# Antibody edits against UPF0102 protein SAMN00808754_1232

Target, UPF0102 protein SAMN00808754_1232: MNCGRRQKGWQGEEVAATFLKEQGYHLRERNFRCPLGEIDIVAEEGGEIVFIEVRTRSSSAFGLPQESIDFRKQNRLRRLASFYLKQRKLHGQPCRFDVVAVLLNGQGRVARIELIRGAF

Starting antibody Fv, numbered sequentially along each chain: VH: EVQLVESGGGLVQPGGSLRLSCAASGFTFSKYWMSWVRQAPGKGPEWVANISGRSYSIHYVDSVKGRFTISRDNAKNSLYLQMNSLRAEDTAVYYCARLGGIGNPEDYWGQGTLVTVSS VL: DIQMTQSPSSLSASVGDRVTVTCRASEFIDDHLNWYQQKPGKAPKVLIYAADKLQSGVPSRFSGSGSGTDFTLTISSLQPEDFATYYCQQELIFIVTFGQGTKLEIK

Computed backbone of the complex, before any changes:
């Protein structure tokens, strides 16, 4: 889906996908959708299925604050992961949730990428 | 044959500390989430903590946050629970359990080790 | 947290009876519900996983049903070895919650 505001998010996700491949992740899927919502990236790394949330941030604040995903979003992502594993017949596979924070500078260019393994 | 053997339980005074250990065998330990589950006398089981295969993800029940630390040593096939600032309500049999992925139960449990917190 | 409420808390029954135990989740958990049996001095043992799937080695007189928030464990013809405490458990969101248990006693 490449309409309007979501097109900006695609550039952050493309940056994250490239970064993750460089970190040794094997990408399985991008933008998995179901009635419960959407998972930005699903990958394999270290023998685990990894569900990845990509967050794109302006660098207007000092450094990257530790930004937690709120409990409601965390729980929704866990339910989405359950759905994904069931639909892909991956029950019993170990899994985790990672966050990739893509920090943009004032010109919209990538200033920093941060990977948080096992964020929640 | 999957085996989980807990040790390190005992009698301790309130405010004291104990370290529980669980020796695992018969499966590829580093690939599985592991859990500690406790059961107070006359009560149902209560999940205490879990830890992912490479320790990237760790969760605790609220009542033990800041007091208990789950850890693992994959080279030794061992799971640990460091329990500090123990309270009477922590009295229970503590089980080591193997957790499958989402949608799978704790399919193998140890025999349990008793922790008694009493003055 | 997702709370699991079992009913009844205790039940007396005779060998051969059909027994039903219920479990209600405080939130929608789809089919992420397991049933355990526990005998005194032993660790819990899985009977049913994914709401209605029989664990290997468990007798076919045990069955599970339900989805969403309301679940049932049924023993079709009670045997002497079935007198135990039964627990439901949810594991939808990596945070595991058990019901308080149903003690099944011989009448």
């Amino acid at each position: 889906m490449n309409c309007g505001r979501r097109q900006k998010g695609w550039q952050g996700e493309e940056v994250a996908a490239t970064f993750l491949k460089e970190q040794g992740y094997h990408l399985r899927e991008r933008n998995f959708r179901c009635p419960l919502g959407e998972i930005d990236i699903v990958a394999e790394e270290g023998g685990e299925i990894v569900f990845i949330e990509v967050r794109t941030r302006s660098s207007s604040a000092f450094g990257l604050p530790q930004e937690s995903i709120d409990f409601r979003k965390q729980n929704r992502l866990r339910r989405l992961a359950s759905f994904y594993l069931k639909q892909r017949k991956l029950h019993g596979q170990p899994c985790r949730f990672d966050v990739v924070a893509v920090l943009l500078n004032g010109q919209g260019r990538v200033a920093r990428i941060e990977l948080i393994r096992g964020a929640f | 044959e999957v085996q989980l053997v807990e040790s390190g339980g005992g009698l301790v005074q309130p405010g004291g500390s104990l370290r529980l250990s669980c020796a695992a065998s018969g499966f590829t330990f580093s690939k599985y989430w592991m859990s500690w589950v406790r059961q107070a006398p006359g009560k149902g089981p209560e999940w205490v903590a879990n830890i992912s295969g490479r320790s990237y993800s760790i969760h605790y029940v609220d009542s033990v946050k800041g007091r208990f630390t789950i850890s693992r040593d994959n080279a030794k096939n061992s799971l640990y629970l460091q329990m500090n600032s123990l309270r009477a309500e922590d009295t229970a049999v503590y089980y080591c359990a193997r957790l499958g992925g989402i949608g799978n139960p704790e399919d193998y449990w140890g025999q349990g080790t008793l922790v008694t917190v009493s003055s | 947290d997702i709370q699991m409420t079992q009913s009844p808390s205790s039940l007396s029954a005779s060998v051969g009876d059909r027994v039903t135990v219920t479990c209600r989740a405080s939130e929608f958990i789809d089919d992420h519900l397991n049933w355990y049996q526990q005998k005194p001095g032993k660790a819990p043992k899985v009977l049913i996983y994914a709401a209605d799937k029989l664990q290997s080695g468990v007798p076919s007189r045990f069955s599970g049903s339900g989805s969403g928030t309301d679940f049932t464990l049924t023993i079709s013809s009670l045997q002497p070895e079935d007198f135990a405490t039964y627990y439901c458990q949810q594991e939808l969101i990596f945070i595991v919650t058990f019901g308080q248990g149903t003690k099944l006693e011989i009448k």

All structures and binding effects here are computed, and none has been tested experimentally.

## VH G53I

What happens when G53 in CDR-H2 becomes isoleucine?

Result: VH G53I is predicted to improve binding and becomes the current lead. Glycine makes no steady contact, whereas isoleucine rests against target G47, E48 and P94, probably filling unused space.

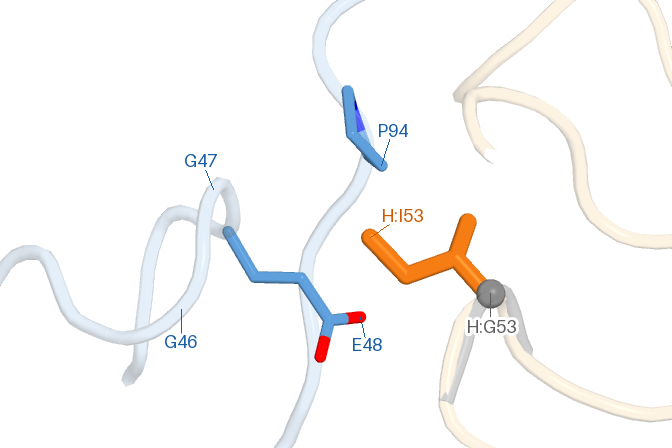
VH G53I beside target G46, G47, E48 and P94, with the old side chain gray, the new one orange and target residues blue. Here and below, any dashes link polar atoms that lie close in one sampled model; some don't hold up in repeat predictions, and the text doesn't count them.

## VL D31N

How does asparagine compare with aspartate at this CDR-L1 position?

Result: VL D31N brings a large predicted loss. Aspartate forms a salt bridge with target K86, and the neutral amide yields no reliable pose, suggesting that the charge matters.

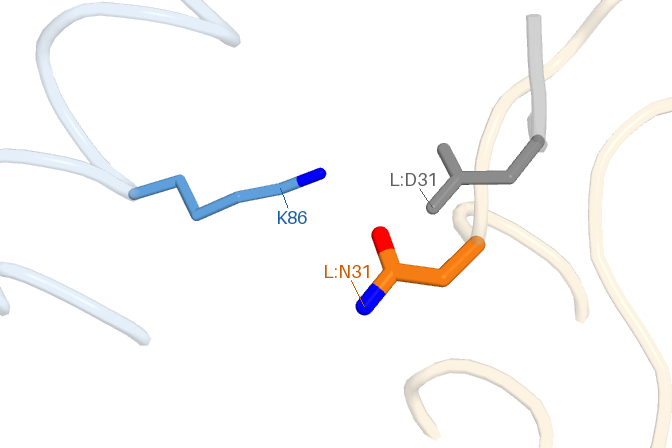
VL D31N with target K86.

## VL F94Y

What does adding a hydroxyl to F94 in CDR-L3 do?

Result: VL F94Y is computed to be favorable and joins the current lead. Phenylalanine lies against target C95 and F97. Tyrosine keeps only C95, while VL L92 gains contact with target R78. These changes do not clearly explain the gain.

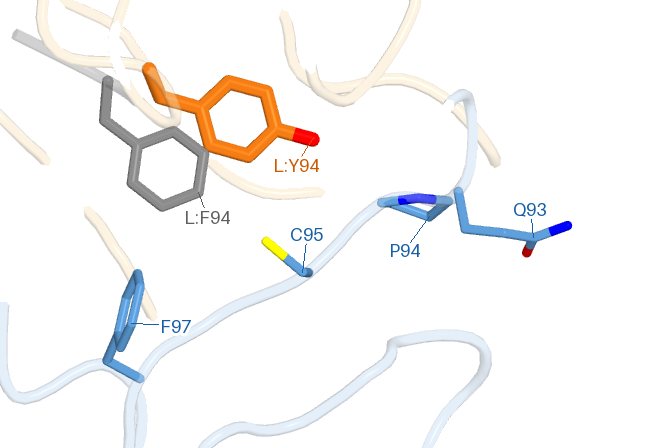
VL F94Y with target Q93, P94, C95 and F97.

## VH G101Y

What follows when G101 in CDR-H3 becomes tyrosine?

Result: VH G101Y is expected to be a much weaker binder. Glycine only grazes target G92. Tyrosine meets target P94, but the antibody binds in a different pose, so the original arrangement may need glycine's small size or flexibility.

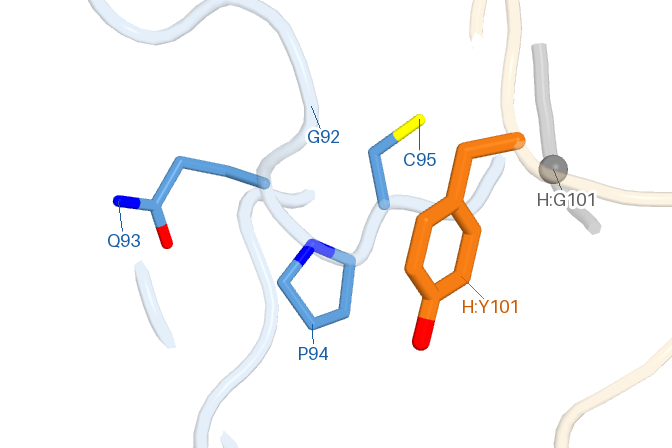
VH G101Y near target G92, Q93, P94 and C95, with the earlier binder overlaid on the new pose.

## VL Y94S

How does serine fare in place of Y94 in CDR-L3?

Result: VL Y94S is predicted to impair binding severely. Packing against target C95 gives way to a hydrogen bond with target R78. The pose shifts, and VL I93 loses its contacts with target R78 and S82. The aromatic ring probably helps seat this loop.

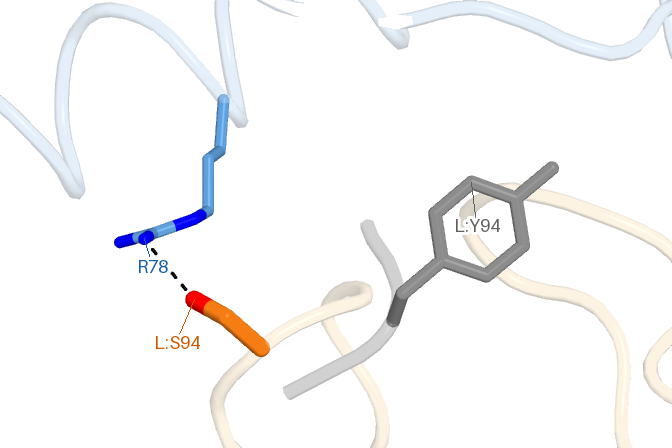
VL Y94S and target R78, with the earlier binder overlaid on the new pose.

## VL D30S

What is the effect of serine at D30 in CDR-L1?

Result: VL D30S is a poorer predicted binder. In the current lead, aspartate forms a salt bridge with target R79. Serine gives that up and only brushes target K86, though the lost charge need not be the whole explanation.

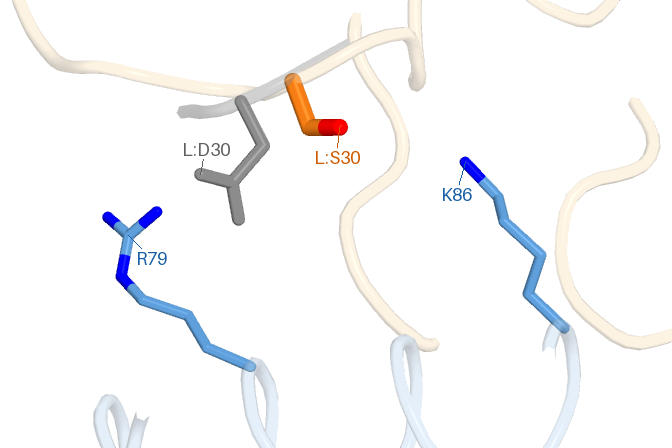
VL D30S with target R79 and K86.

## VL L92Y

What happens when L92 in CDR-L3 becomes aromatic?

Result: VL L92Y is computed to be strongly unfavorable. Leucine contacts target R78 and R79, but tyrosine retains only R79, and the pose shifts. VH I102 trades target L85 for R78, S82 and F97, while VH I53 loses target G47 and VH Y56 loses target R96. The larger ring appears to disturb both chains' fit.

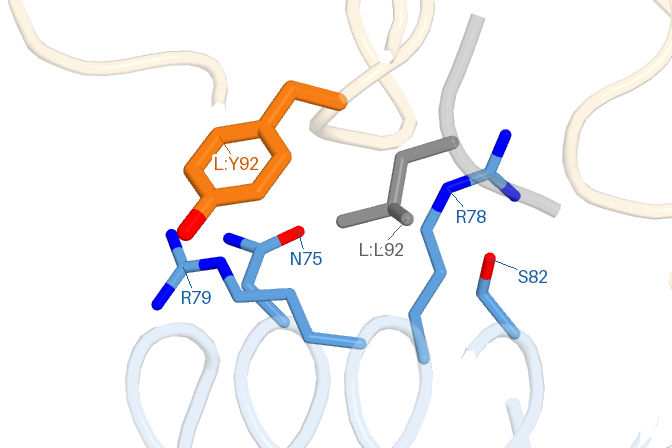
VL L92Y with target N75, R78, R79 and S82.

## VH K31R

How does arginine compare with lysine at this CDR-H1 position?

Result: VH K31R leaves predicted binding about the same and is not kept. Lysine scarcely reaches target P94, while arginine hydrogen-bonds to the backbone of target G47. That bond may merely replace one with water.

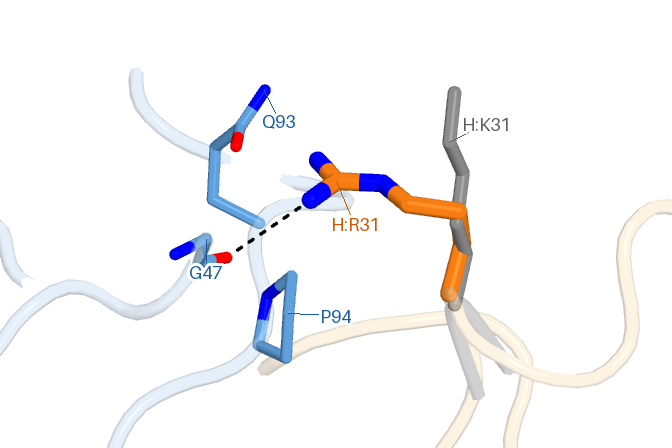
VH K31R with target G47, Q93 and P94.

## VH S57Q

What does glutamine do in place of S57 in CDR-H2?

Result: VH S57Q gives a predicted loss. Serine lightly touches target R96, G118 and F120. Glutamine presses against all three and hydrogen-bonds to the backbone of target F97 and F120. These added contacts do not explain the loss, though fitting a longer side chain may carry a cost.

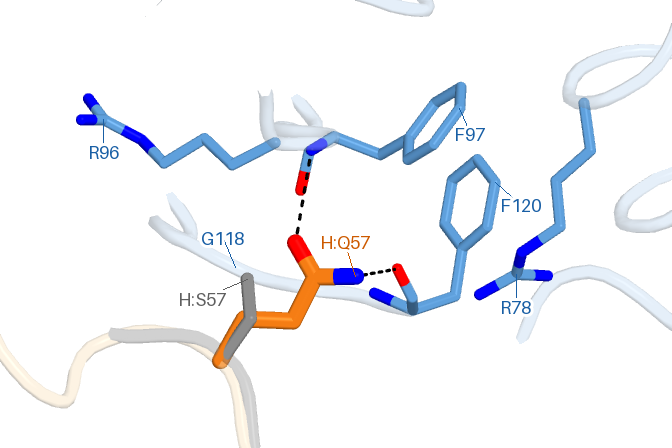
VH S57Q with target R78, R96, F97, G118 and F120.

## VH Y56K

What follows when Y56 in CDR-H2 becomes lysine?

Result: VH Y56K is a far poorer predicted binder. Tyrosine lies against target R96 and R117, whereas the lysine design has no dependable pose. A positive charge beside two arginines is probably repelled.

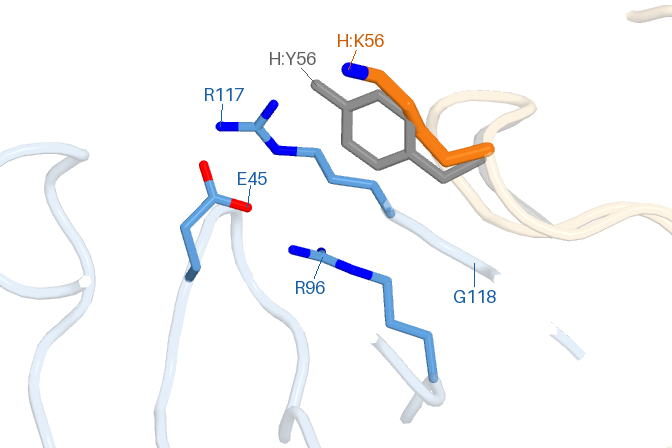
VH Y56K overlaid on the earlier pose, with target E45, R96, R117 and G118.

## VL D30T

How does threonine fare at D30 in CDR-L1?

Result: Predicted binding is essentially unchanged with VL D30T, and the current lead keeps aspartate. Like serine, threonine loses the salt bridge to target R79 and only skims target K86. That bridge therefore seems dispensable, and the contacts do not explain why serine fares worse.

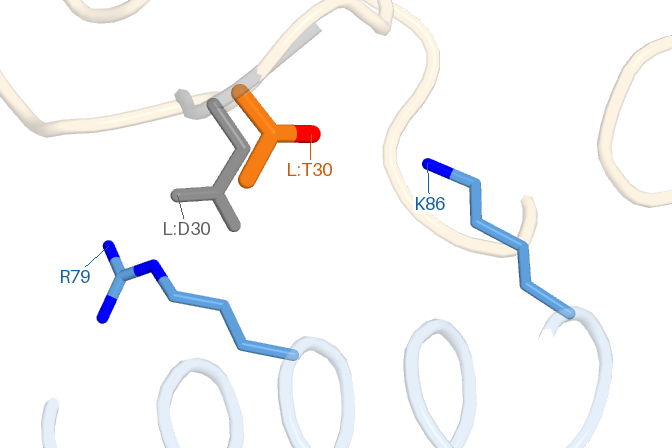
VL D30T with target R79 and K86.

## VL I93Q

What is the effect of glutamine at I93 in CDR-L3?

Result: A large predicted loss follows VL I93Q. Isoleucine nestles against target R78, S82 and F97, and its backbone hydrogen-bonds to R78. With glutamine, no pose can be assigned confidently. This partly hydrophobic site probably suits a branched, nonpolar side chain better than an amide.

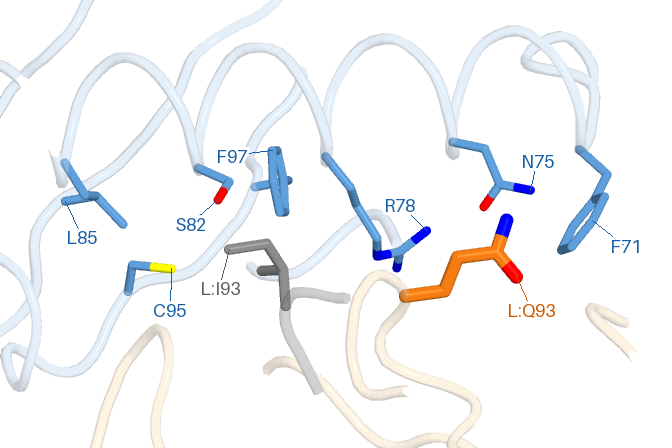
VL I93Q overlaid on the earlier pose, with target residues including R78, S82, L85, C95 and F97.

## VH S57L

What happens when S57 in CDR-H2 becomes leucine?

Result: VH S57L is expected to be a much weaker binder. Serine's light contacts with target R96, G118 and F120 give way to an uncertain pose. Both larger residues, polar and nonpolar, fare worse, which suggests limited room.

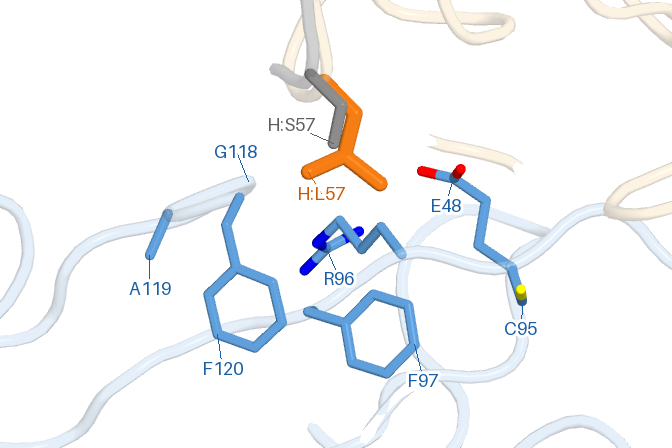
VH S57L overlaid on the earlier pose, with target residues including R96, F97, G118 and F120.

## VH S52Y

How does tyrosine compare with serine at this CDR-H2 position?

Result: VH S52Y is computed to be highly unfavorable. Serine makes only slight contact with target E48, and the tyrosine design finds no convincing pose. The ring may be too bulky here.

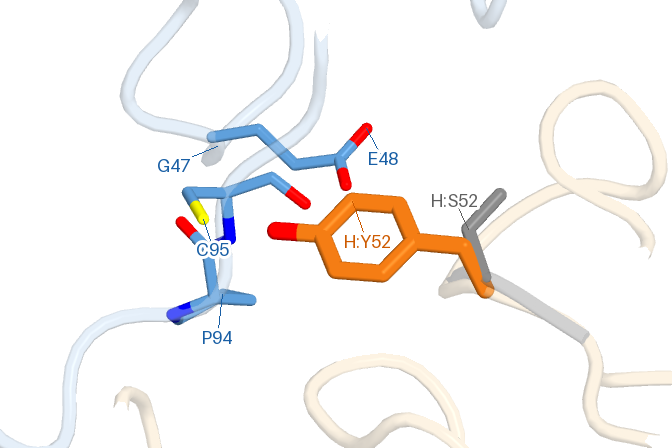
VH S52Y overlaid on the earlier pose, with target G47, E48, P94 and C95.

## VL H32D

What does aspartate do in place of H32 in CDR-L1?

Result: VL H32D is predicted to improve binding and is carried into the current lead. Histidine rests on target S82 and hydrogen-bonds to it. Aspartate keeps the bond and adds a salt bridge with target K86, the likely source of the gain. VH I102 also moves from target L85 to K86, and VL I93 gains target A81.

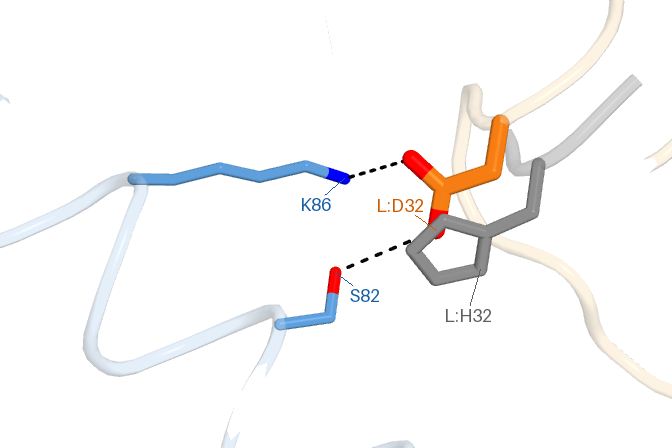
VL H32D with target S82 and K86.

## VH Y56L

How does leucine fare at Y56 in CDR-H2?

Result: VH Y56L is a comparable predicted binder and is not adopted. Like tyrosine, leucine lies against target R96 and R117, while VH R54 now sits near the like-charged R117. Considered alongside lysine, this suggests that uncharged bulk matters more than aromaticity.

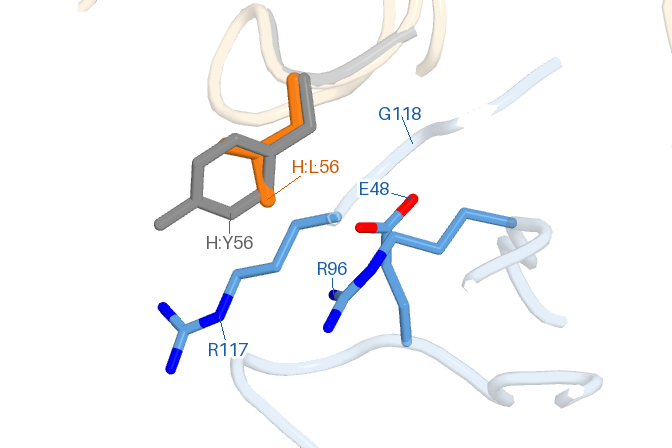
VH Y56L with target E48, R96, R117 and G118.

## The final design

The best design combines VH G53I, VL F94Y and VL H32D. It is expected to be a much stronger binder than the start, and its interface is modeled with confidence.

Final sequence: VH: EVQLVESGGGLVQPGGSLRLSCAASGFTFSKYWMSWVRQAPGKGPEWVANISIRSYSIHYVDSVKGRFTISRDNAKNSLYLQMNSLRAEDTAVYYCARLGGIGNPEDYWGQGTLVTVSS VL: DIQMTQSPSSLSASVGDRVTVTCRASEFIDDDLNWYQQKPGKAPKVLIYAADKLQSGVPSRFSGSGSGTDFTLTISSLQPEDFATYYCQQELIYIVTFGQGTKLEIK

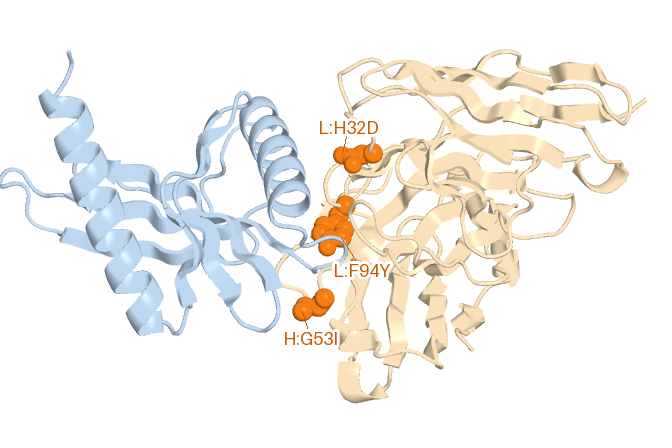
The final complex, with the target pale blue, the binder pale orange and side chains that differ from the start as orange spheres.

## What does this target want from a binder?

The predictions favor acidic residues facing the target's basic helix. In the final model, VL D30, D31 and D32 all pair with target K86, and VL E27 pairs with target R79. Aspartate is favored at VL 31 and 32, while VL 30 also tolerates threonine.

In CDR-L3, they favor aliphatic VL L92 against target R78 and R79, and VL I93 between that helix and target C95 and F97. An aromatic residue suits VL 94, preferably tyrosine, which in the final model contacts target C95 and hydrogen-bonds to its backbone.

On VH, they favor isoleucine at 53 against target G47 and E48, and tyrosine or leucine at 56 against target R96 and R117. VH W33, R54, H59 and I102 also contact the target, but no edit tests them.

The predictions argue against bulk at VH 52, 57 and 101, positive charge at VH 56, an amide at VL 31 or 93, tyrosine at VL 92 and serine at VL 30 or 94. New contacts alone do not ensure a predicted gain, especially when the pose moves.